Editing a minibinder against a DUF2693 domain-containing protein

Target sequence: MATNFKNQMRELMKQAWMLVKVYGFSMADAMKQAWQVLKLKAALKKGVVKFFYQKLNGEIRCTWGTLKEDLIPETKGTERKKNDSLITYYDNEKAAFRSFKIANLIKVG

Starting binder sequence: EDLVEMIEEFLDYIAASNDLKSLRGFKKILKQMYKMVVEAIEELSEEDEDDDDGDEAEEIKADLKEFKKELKRILKRVDKIEAKMEKKLKLLQ

Modelled complex:
């Protein structure tokens, strides 16, 4: 926890800038959004998390997802995926991975 | 790459835009960061009492204490910028 704090804050700042530059968020909204993303990523590694995001068609999805190692299929997580604008999670109900844009995250919990 | 520089660059942008709402939102986040760094330092102090890895933990703790000092300095800078923005808004009515 303490040893990764500064790395997490660097990621936070990078994502906030991306939200401003690419998605046109205000500075205030970008920081709020990046903070929620940070919290969601941490929670997903610990277990199954309830969260809400907006789908591309405008509808809101409420889902329970996880990235905890013992709850997901093993092999695919070791491949390098380079997309800082997306969150990938394992959908427990569908038994499949899903991704969504960090810009579309609405709420955690 | 340097977290303090990244934070101050973001603050510089807000200050240049004269956006008081964004400044106050950023201030909240910086206060949350400050709280988190305090908690992280406390966590390391508990571990150091029992552990052979004392030198590594001391280096991490010192780095976090330096960041804590920088956040405190940045929060004071935010207060000064906020005061200037509030004065400008009063003059413009």
């Amino acid at each position: 926890m303490a040893t990764n704090f500064k790395n997490q804050m660097r990621e936070l700042m990078k994502q906030a800038w991306m939200l401003v530059k690419v998605y046109g968020f205000s500075m205030a909204d970008a920081m709020k959004q990046a903070w929620q993303v940070l919290k969601l990523k941490a929670a997903l590694k610990k277990g199954v998390v309830k969260f809400f995001y907006q789908k591309l068609n405008g509808e809101i999805r409420c889902t329970w997802g996880t990235l905890k190692e013992d709850l997901i299929p093993e092999t695919k997580g070791t491949e390098r995926k380079k997309n800082d604008s997306l969150i990938t999670y394992y959908d427990n109900e569908k038994a499949a991975f899903r991704s969504f844009k960090i810009a579309n995250l609405i709420k955690v919990g | 790459e340097d977290l303090v520089e990244m934070i101050e660059e973001f603050l510089d942008y807000i200050a240049a835009s004269n956006d008081l709402k964004s400044l106050r939102g950023f201030k909240k986040i910086l206060k949350q960061m400050y709280k988190m760094v305090v908690e992280a330092i406390e966590e390391l102090s508990e571990e150091d009492e029992d552990d052979d890895d004392g030198d590594e933990a001391e280096e991490i703790k010192a780095d976090l204490k330096e960041f804590k000092k920088e956040l405190k300095r940045i929060l004071k800078r935010v207060d000064k910028i906020e005061a200037k923005m509030e004065k400008k808004l009063k003059l413009l009515q």

The site on the target is mostly helical, with a greasy surface formed by F5, M9, M13, W17, M27, M31 and W35, and the positive side chains of K6 and R10 alongside. The 93-residue binder meets it with three helices. All structures and effects here come from computation, not from experiment. Each mutant is compared with the parent sequence, meaning the best design so far.

Q: How do I14L, M33L and E43W alter the way the binder recognises the target?

A: Predicted recognition worsens. In the parent, binder I14 rests on target M27 and binder M33 on target M9, while binder E43 only grazes the start of the target chain. The mutant has no reliable pose, and the three effects cannot be separated.

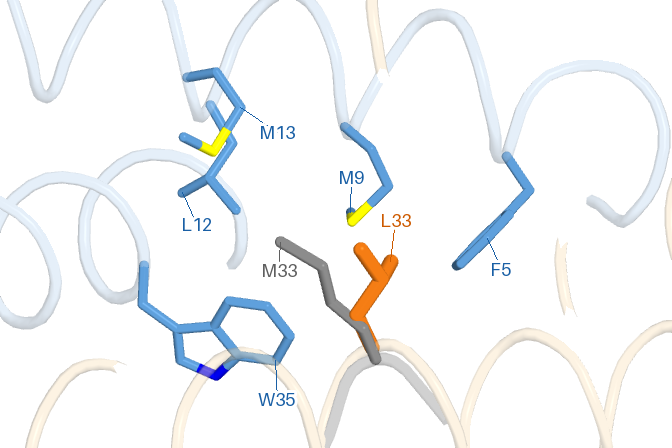
M33L overlaid on the parent's pose near target M9, L12 and W35, with the old side chain gray, the new one orange and target residues blue. Each close-up shows one of several predicted models, with close polar atoms joined by dashes; the description keeps to bonds found in a majority of the models.

Q: What's the binding outcome of F10Y?

A: A predicted reduction. Binder F10, in helix 1, nestles among target M13, A16, W17, M27 and M31. Tyrosine adds a hydroxyl to this oily pocket, but with no dependable pose for the mutant, contacts cannot explain the loss.

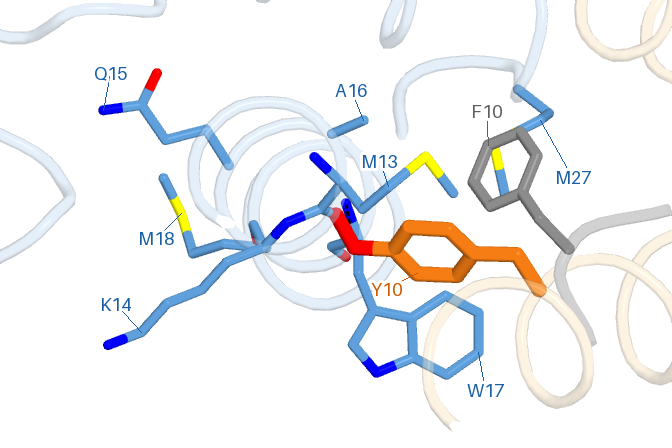
F10Y beside target M13, A16, W17 and M27.

Q: What do I7M, V37L and A40N do to binding?

A: They greatly enhance predicted binding, and this mutant becomes the parent sequence. Binder M7 keeps the contact with target M13, and binder L37 the one with target F5. Binder position 40 switches from target A2 to F5, and binder L44 also leaves A2. Longer side chains may fit around M13 and F5 more snugly, though no single edit can take the credit.

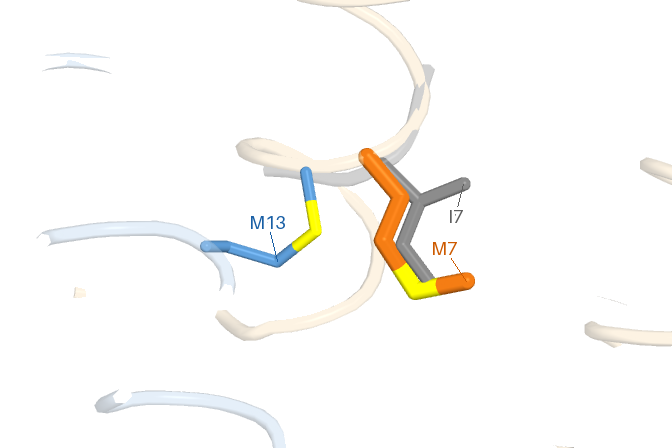
I7M beside target M13.

Q: How do L3V, F10Y and Q32K change recognition?

A: Recognition is predicted to worsen. The shorter binder V3 keeps target M9 and R10 but loses K6. Binder K32 lies on target W35 without glutamine's hydrogen bond. Binder Y10 gains a hydrogen bond to the target M27 backbone, and binder M33 reaches target L12, yet these gains do not carry the combination.

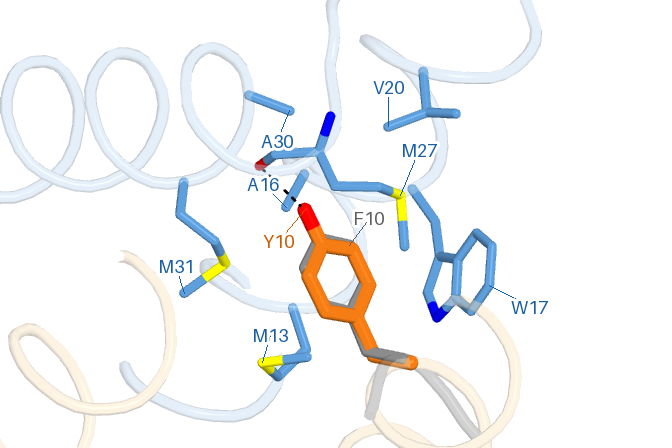
F10Y among target M13, W17, M27 and M31.

Q: What's the binding outcome of Q32K alone?

A: No meaningful predicted shift, so the parent stays. Binder position 32, in helix 2, loses its hydrogen bond to target W35 but still leans on that residue. The bond appears dispensable when lysine's long chain maintains the contact.

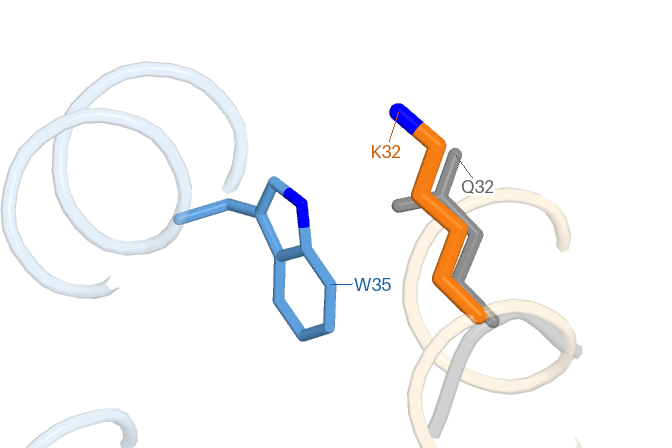
Q32K beside target W35.

Q: What do L3W, F26A and N40K do to binding?

A: They severely impair predicted binding. No trustworthy pose remains. Binder L3 lies against target K6, M9 and R10, where tryptophan may be too bulky. F26A removes a ring that covers target M31, and N40K puts a charge by target F5. Any of these could be responsible.

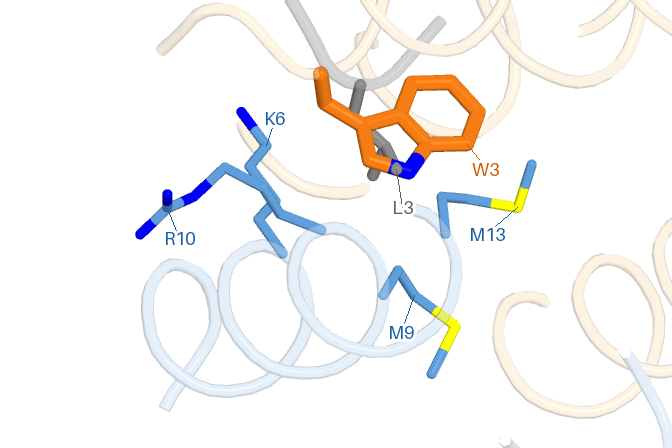
L3W near target K6, M9 and R10.

Q: How do E1Q, E9D and S22V alter recognition?

A: Predicted recognition worsens sharply, leaving the pose uncertain. In the parent, binder E1 makes a backbone hydrogen bond to target R10, and binder E9 just brushes target W17. Binder S22 touches target M27 and A28 and hydrogen-bonds to the A28 backbone. Valine lacks serine's hydroxyl, a plausible but untested cause.

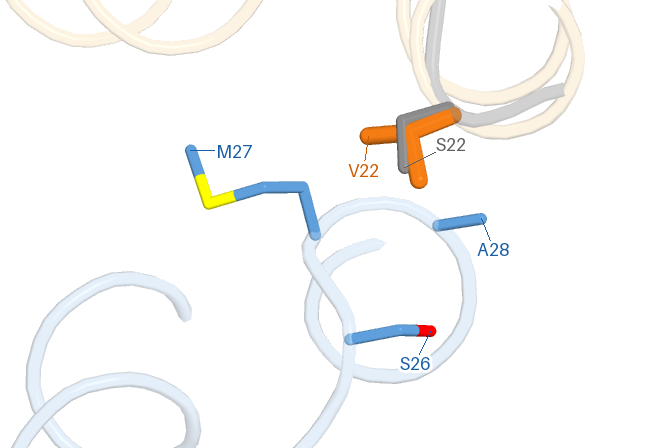
S22V overlaid on the parent's pose near target S26, M27 and A28.

Q: What's the binding outcome of L3E, Q32L and M33S?

A: A large predicted reduction, without a credible pose. L3E and M33S replace two greasy binder side chains on target M9 with polar ones, while Q32L removes the group that bonds to target W35. Uncovering M9 may be costly, but the edits are not isolated.

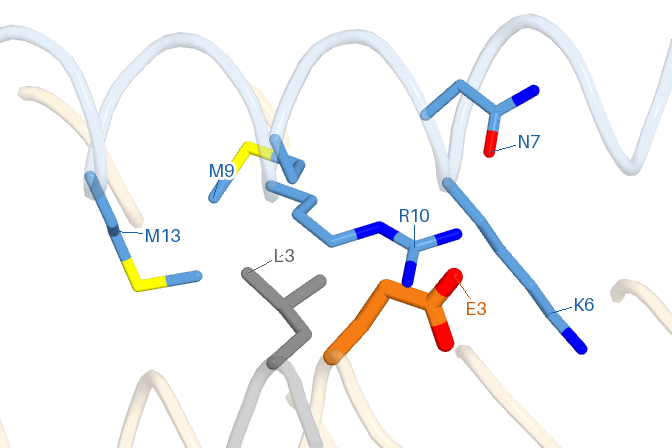
L3E near target K6, M9 and R10.

Q: What does Q32I do to binding?

A: It strongly impairs predicted binding, and the model cannot place the binder with confidence. Losing the hydrogen bond to target W35 seems an insufficient explanation, since lysine loses it too. Binder position 32 probably prefers a flexible, polar-tipped chain to a stiff, branched, greasy one.

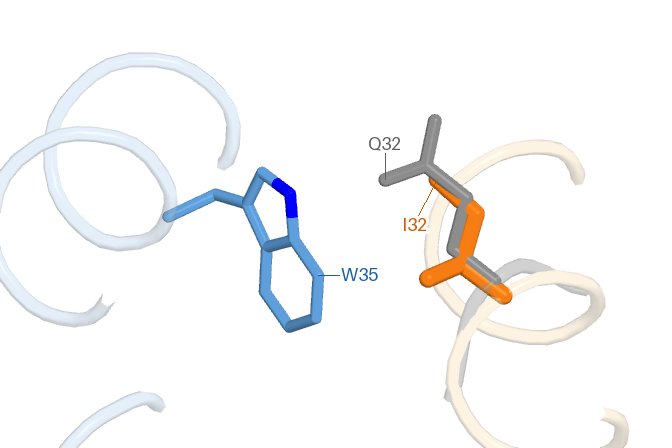
Q32I beside target W35.

Q: How does L37W alter recognition?

A: Predicted recognition becomes much worse. Binder L37 sits against target F5, whereas the tryptophan mutant finds no reliable pose. Valine and leucine both make this contact, suggesting that the space is too small for a double ring.

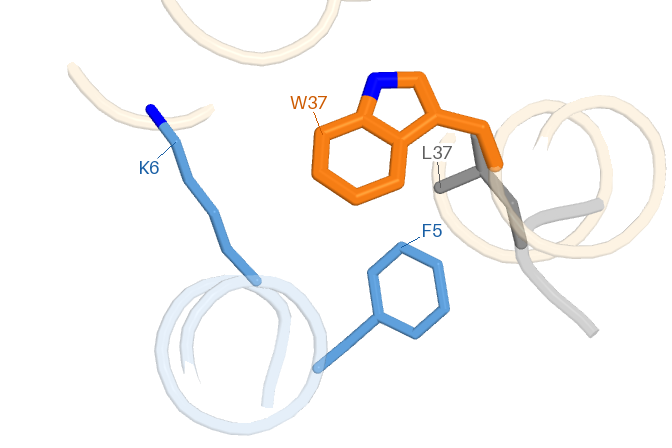
L37W near target F5 and K6.

Q: What's the binding outcome of E9D, F10N and I29F?

A: A steep predicted reduction. Binder D9 has no steady contact. Binder N10 hydrogen-bonds to target W17 but abandons the rest of the pocket. Binder F29 adds target L12 and M13 to its contacts with M31 and W35, while binder I14 and S22 lose their hold on target M27 and A28. Emptying the pocket probably contributes, although the larger ring at 29 may too.

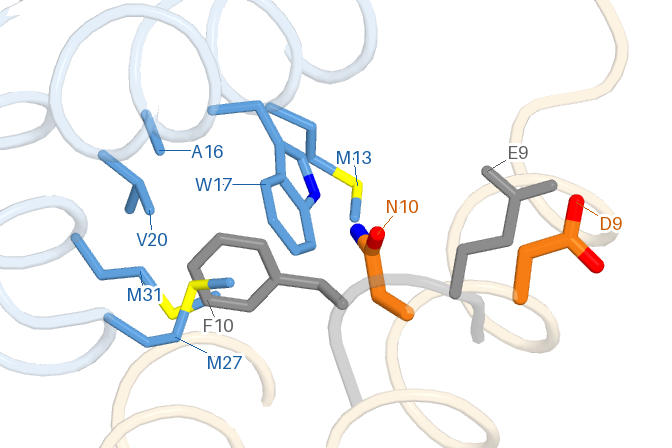
F10N and E9D near target M13, W17, M27 and M31.

Q: What do S22M, Q32D and M36F do to binding?

A: They badly impair predicted binding, and no convincing pose emerges. The binder loses its small hydroxyl side chain by target A28 and gains a short acid by target W35. Its flexible M36, which spans target F5 and W35, becomes a rigid ring. Which change matters most is unresolved.

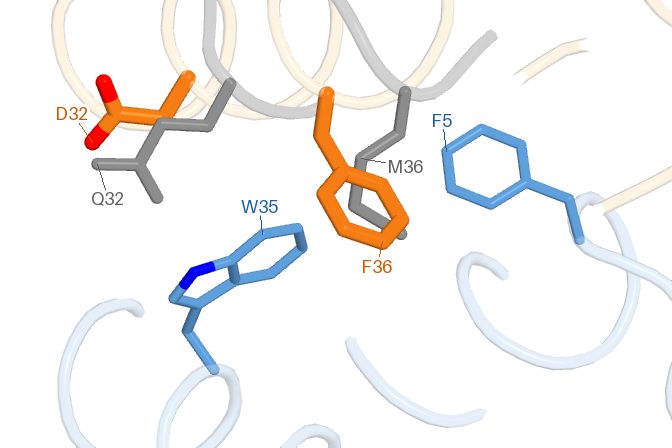
M36F and Q32D near target F5 and W35.

Q: How does F10Y alter recognition in the current parent?

A: Predicted recognition improves, and Y10 is carried forward. The binder's ring keeps all of phenylalanine's pocket contacts and adds a hydrogen bond to the target M27 backbone, which likely offsets the cost of burying a hydroxyl. The same edit hurts the starting design, so its value appears to depend on having M7, L37 and N40 as a background.

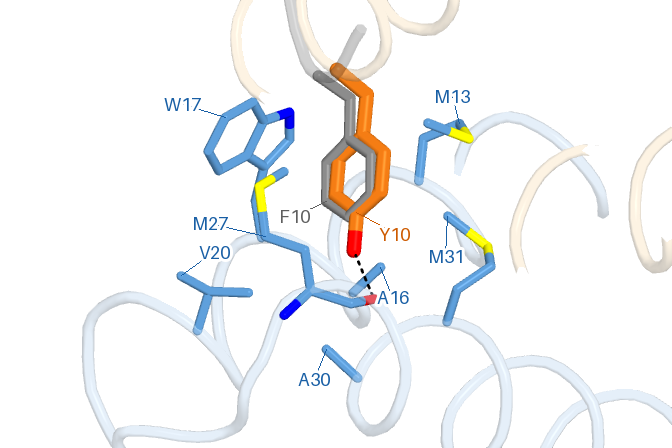
F10Y among target M13, A16, W17, M27 and M31.

Q: What's the binding outcome of E1S, L3K and I29V?

A: A large predicted reduction, with the pose in doubt. Binder position 1 loses its acid near target R10, and binder K3 brings a positive charge toward target K6 and R10. Binder V29 offers less surface to target M31 and W35. Repulsion and looser packing are both possible causes.

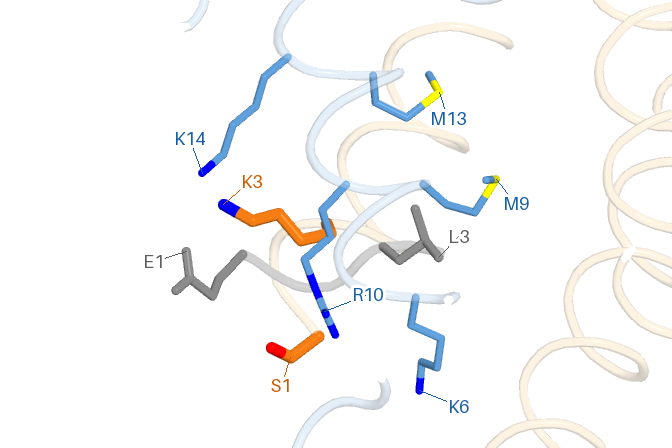
L3K and E1S overlaid on the parent's pose near target K6, M9 and R10.

Q: What do E9I, I60L and D63E do to binding?

A: They greatly weaken predicted binding and leave no dependable pose. Binder E9 and I60 make only glancing contact with target W17 and T3, respectively. Binder D63, in helix 3, forms a salt bridge with target K6. Glutamate keeps the charge but may misplace it, though that edit is not tested alone.

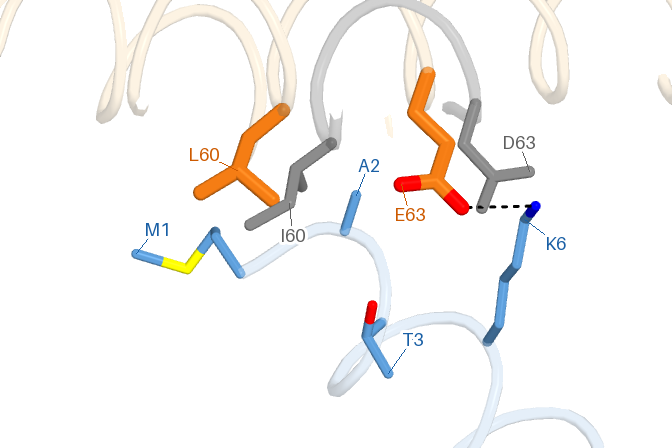
D63E and I60L near target T3 and K6.

Q: How does I60Q alter recognition?

A: Recognition is predicted to improve, and Q60 joins the parent sequence. Where isoleucine hardly reaches target T3, the binder's glutamine settles against it. A longer, polar side chain plausibly suits this threonine in the target's opening loop.

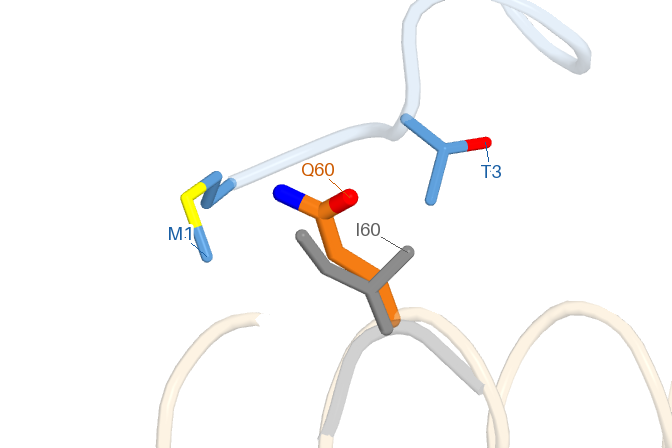
I60Q near target M1 and T3.

Q: What's the binding outcome of L3V, G25V and Q32K?

A: A predicted improvement, and all three are kept. Binder V25 touches target A28 and K32, where glycine makes no steady contact. As before, binder V3 gives up target K6, and binder K32 stays on target W35 without a hydrogen bond. Binder M33 trades target W35 for L12, and binder F67 gains target M9. This design differs from the earlier L3V, F10Y, Q32K mutant only by V25 and Q60, so the new valine contact is a reasonable, unproven explanation.

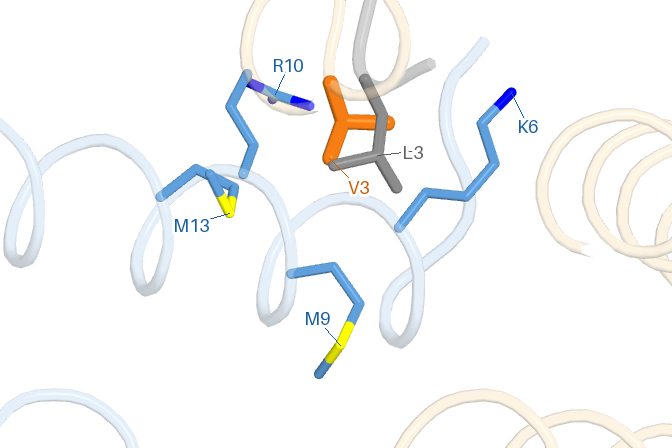
L3V near target K6, M9 and R10.

Q: What do E9S, Y13W and K21R do to binding?

A: They leave predicted binding about the same and are not kept. Binder S9 still skims target W17, and binder W13 covers target W17 and M27 as tyrosine does. Binder R21 moves onto target A28 and forms a salt bridge with target D29, but also nears the positive target K32. Attraction and repulsion may cancel.

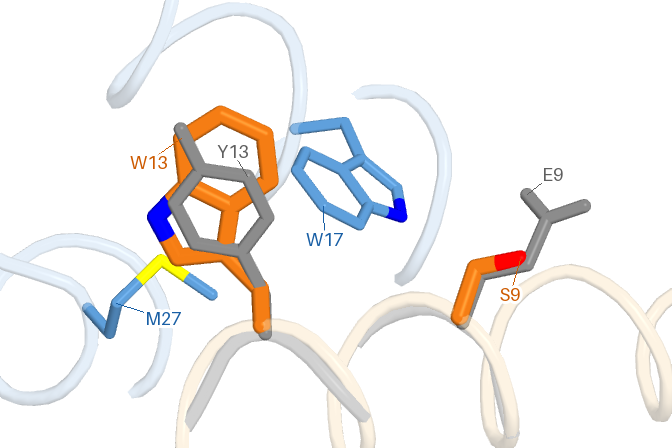
Y13W and E9S near target W17 and M27.

Q: How does I29F alter recognition?

A: Predicted recognition worsens greatly. Binder F29 touches target M31 and W35 just as isoleucine does, but other contacts shift. Binder Y10 moves its hydrogen bond from the backbone of target M27 to that of M13, and binder V25 gains target M31. Binder M33 loses target L12, and binder L64 loses target F5. The ring seems to wedge the interface out of position.

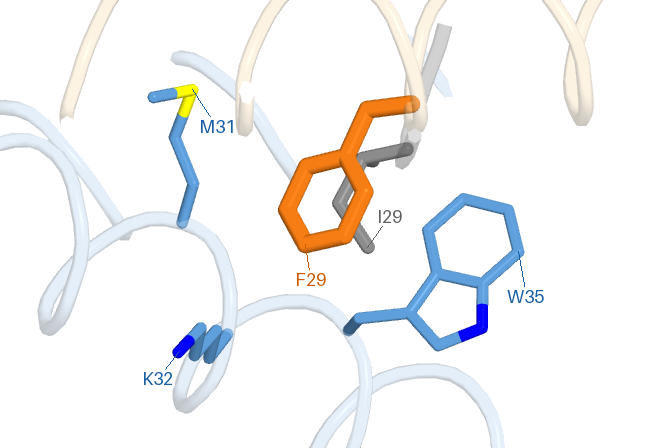
I29F near target M31, K32 and W35.

The best design carries L3V, I7M, F10Y, G25V, Q32K, V37L, A40N and I60Q. Its modelled interface is confident, and it is predicted to bind far better than the start.

Final binder sequence: EDVVEMMEEYLDYIAASNDLKSLRVFKKILKKMYKMLVENIEELSEEDEDDDDGDEAEEQKADLKEFKKELKRILKRVDKIEAKMEKKLKLLQ

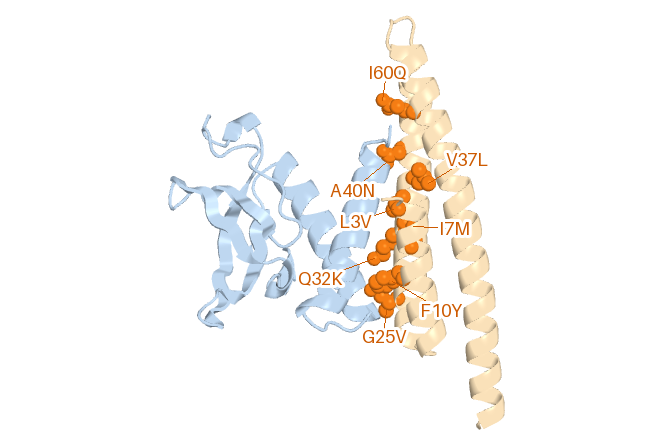
The final complex, with the target pale blue, the binder pale orange and side chains that differ from the start as orange spheres.

The predictions favor a closely fitted, mostly greasy binder face. Binder position 10 needs an aromatic ring in the pocket of target M13, A16, W17, M27 and M31, and tyrosine is best when it can bond to the M27 backbone. Binder M7 and F26 cover target M13, V3 and M33 cover target M9, and I29 lies on target M31 and W35. Binder M36, L37, N40, L64 and F67 surround target F5.

At the edges, the favored design keeps binder S22 and V25 by target A28, and binder D63 paired with target K6. Binder position 32 takes glutamine or lysine beside target W35. Glutamine is preferred to isoleucine at binder position 60, although D63 and L64 supply the contacts with target T3 in the final model.

The clearest things to avoid in the binder are phenylalanine at 29, tryptophan at 37 and isoleucine at 32, each of which sharply lowers predicted binding on its own. Charge or bulk at 3, a small polar residue at 10 and loss of serine at 22 also look unfavorable, though they are seen only alongside other edits.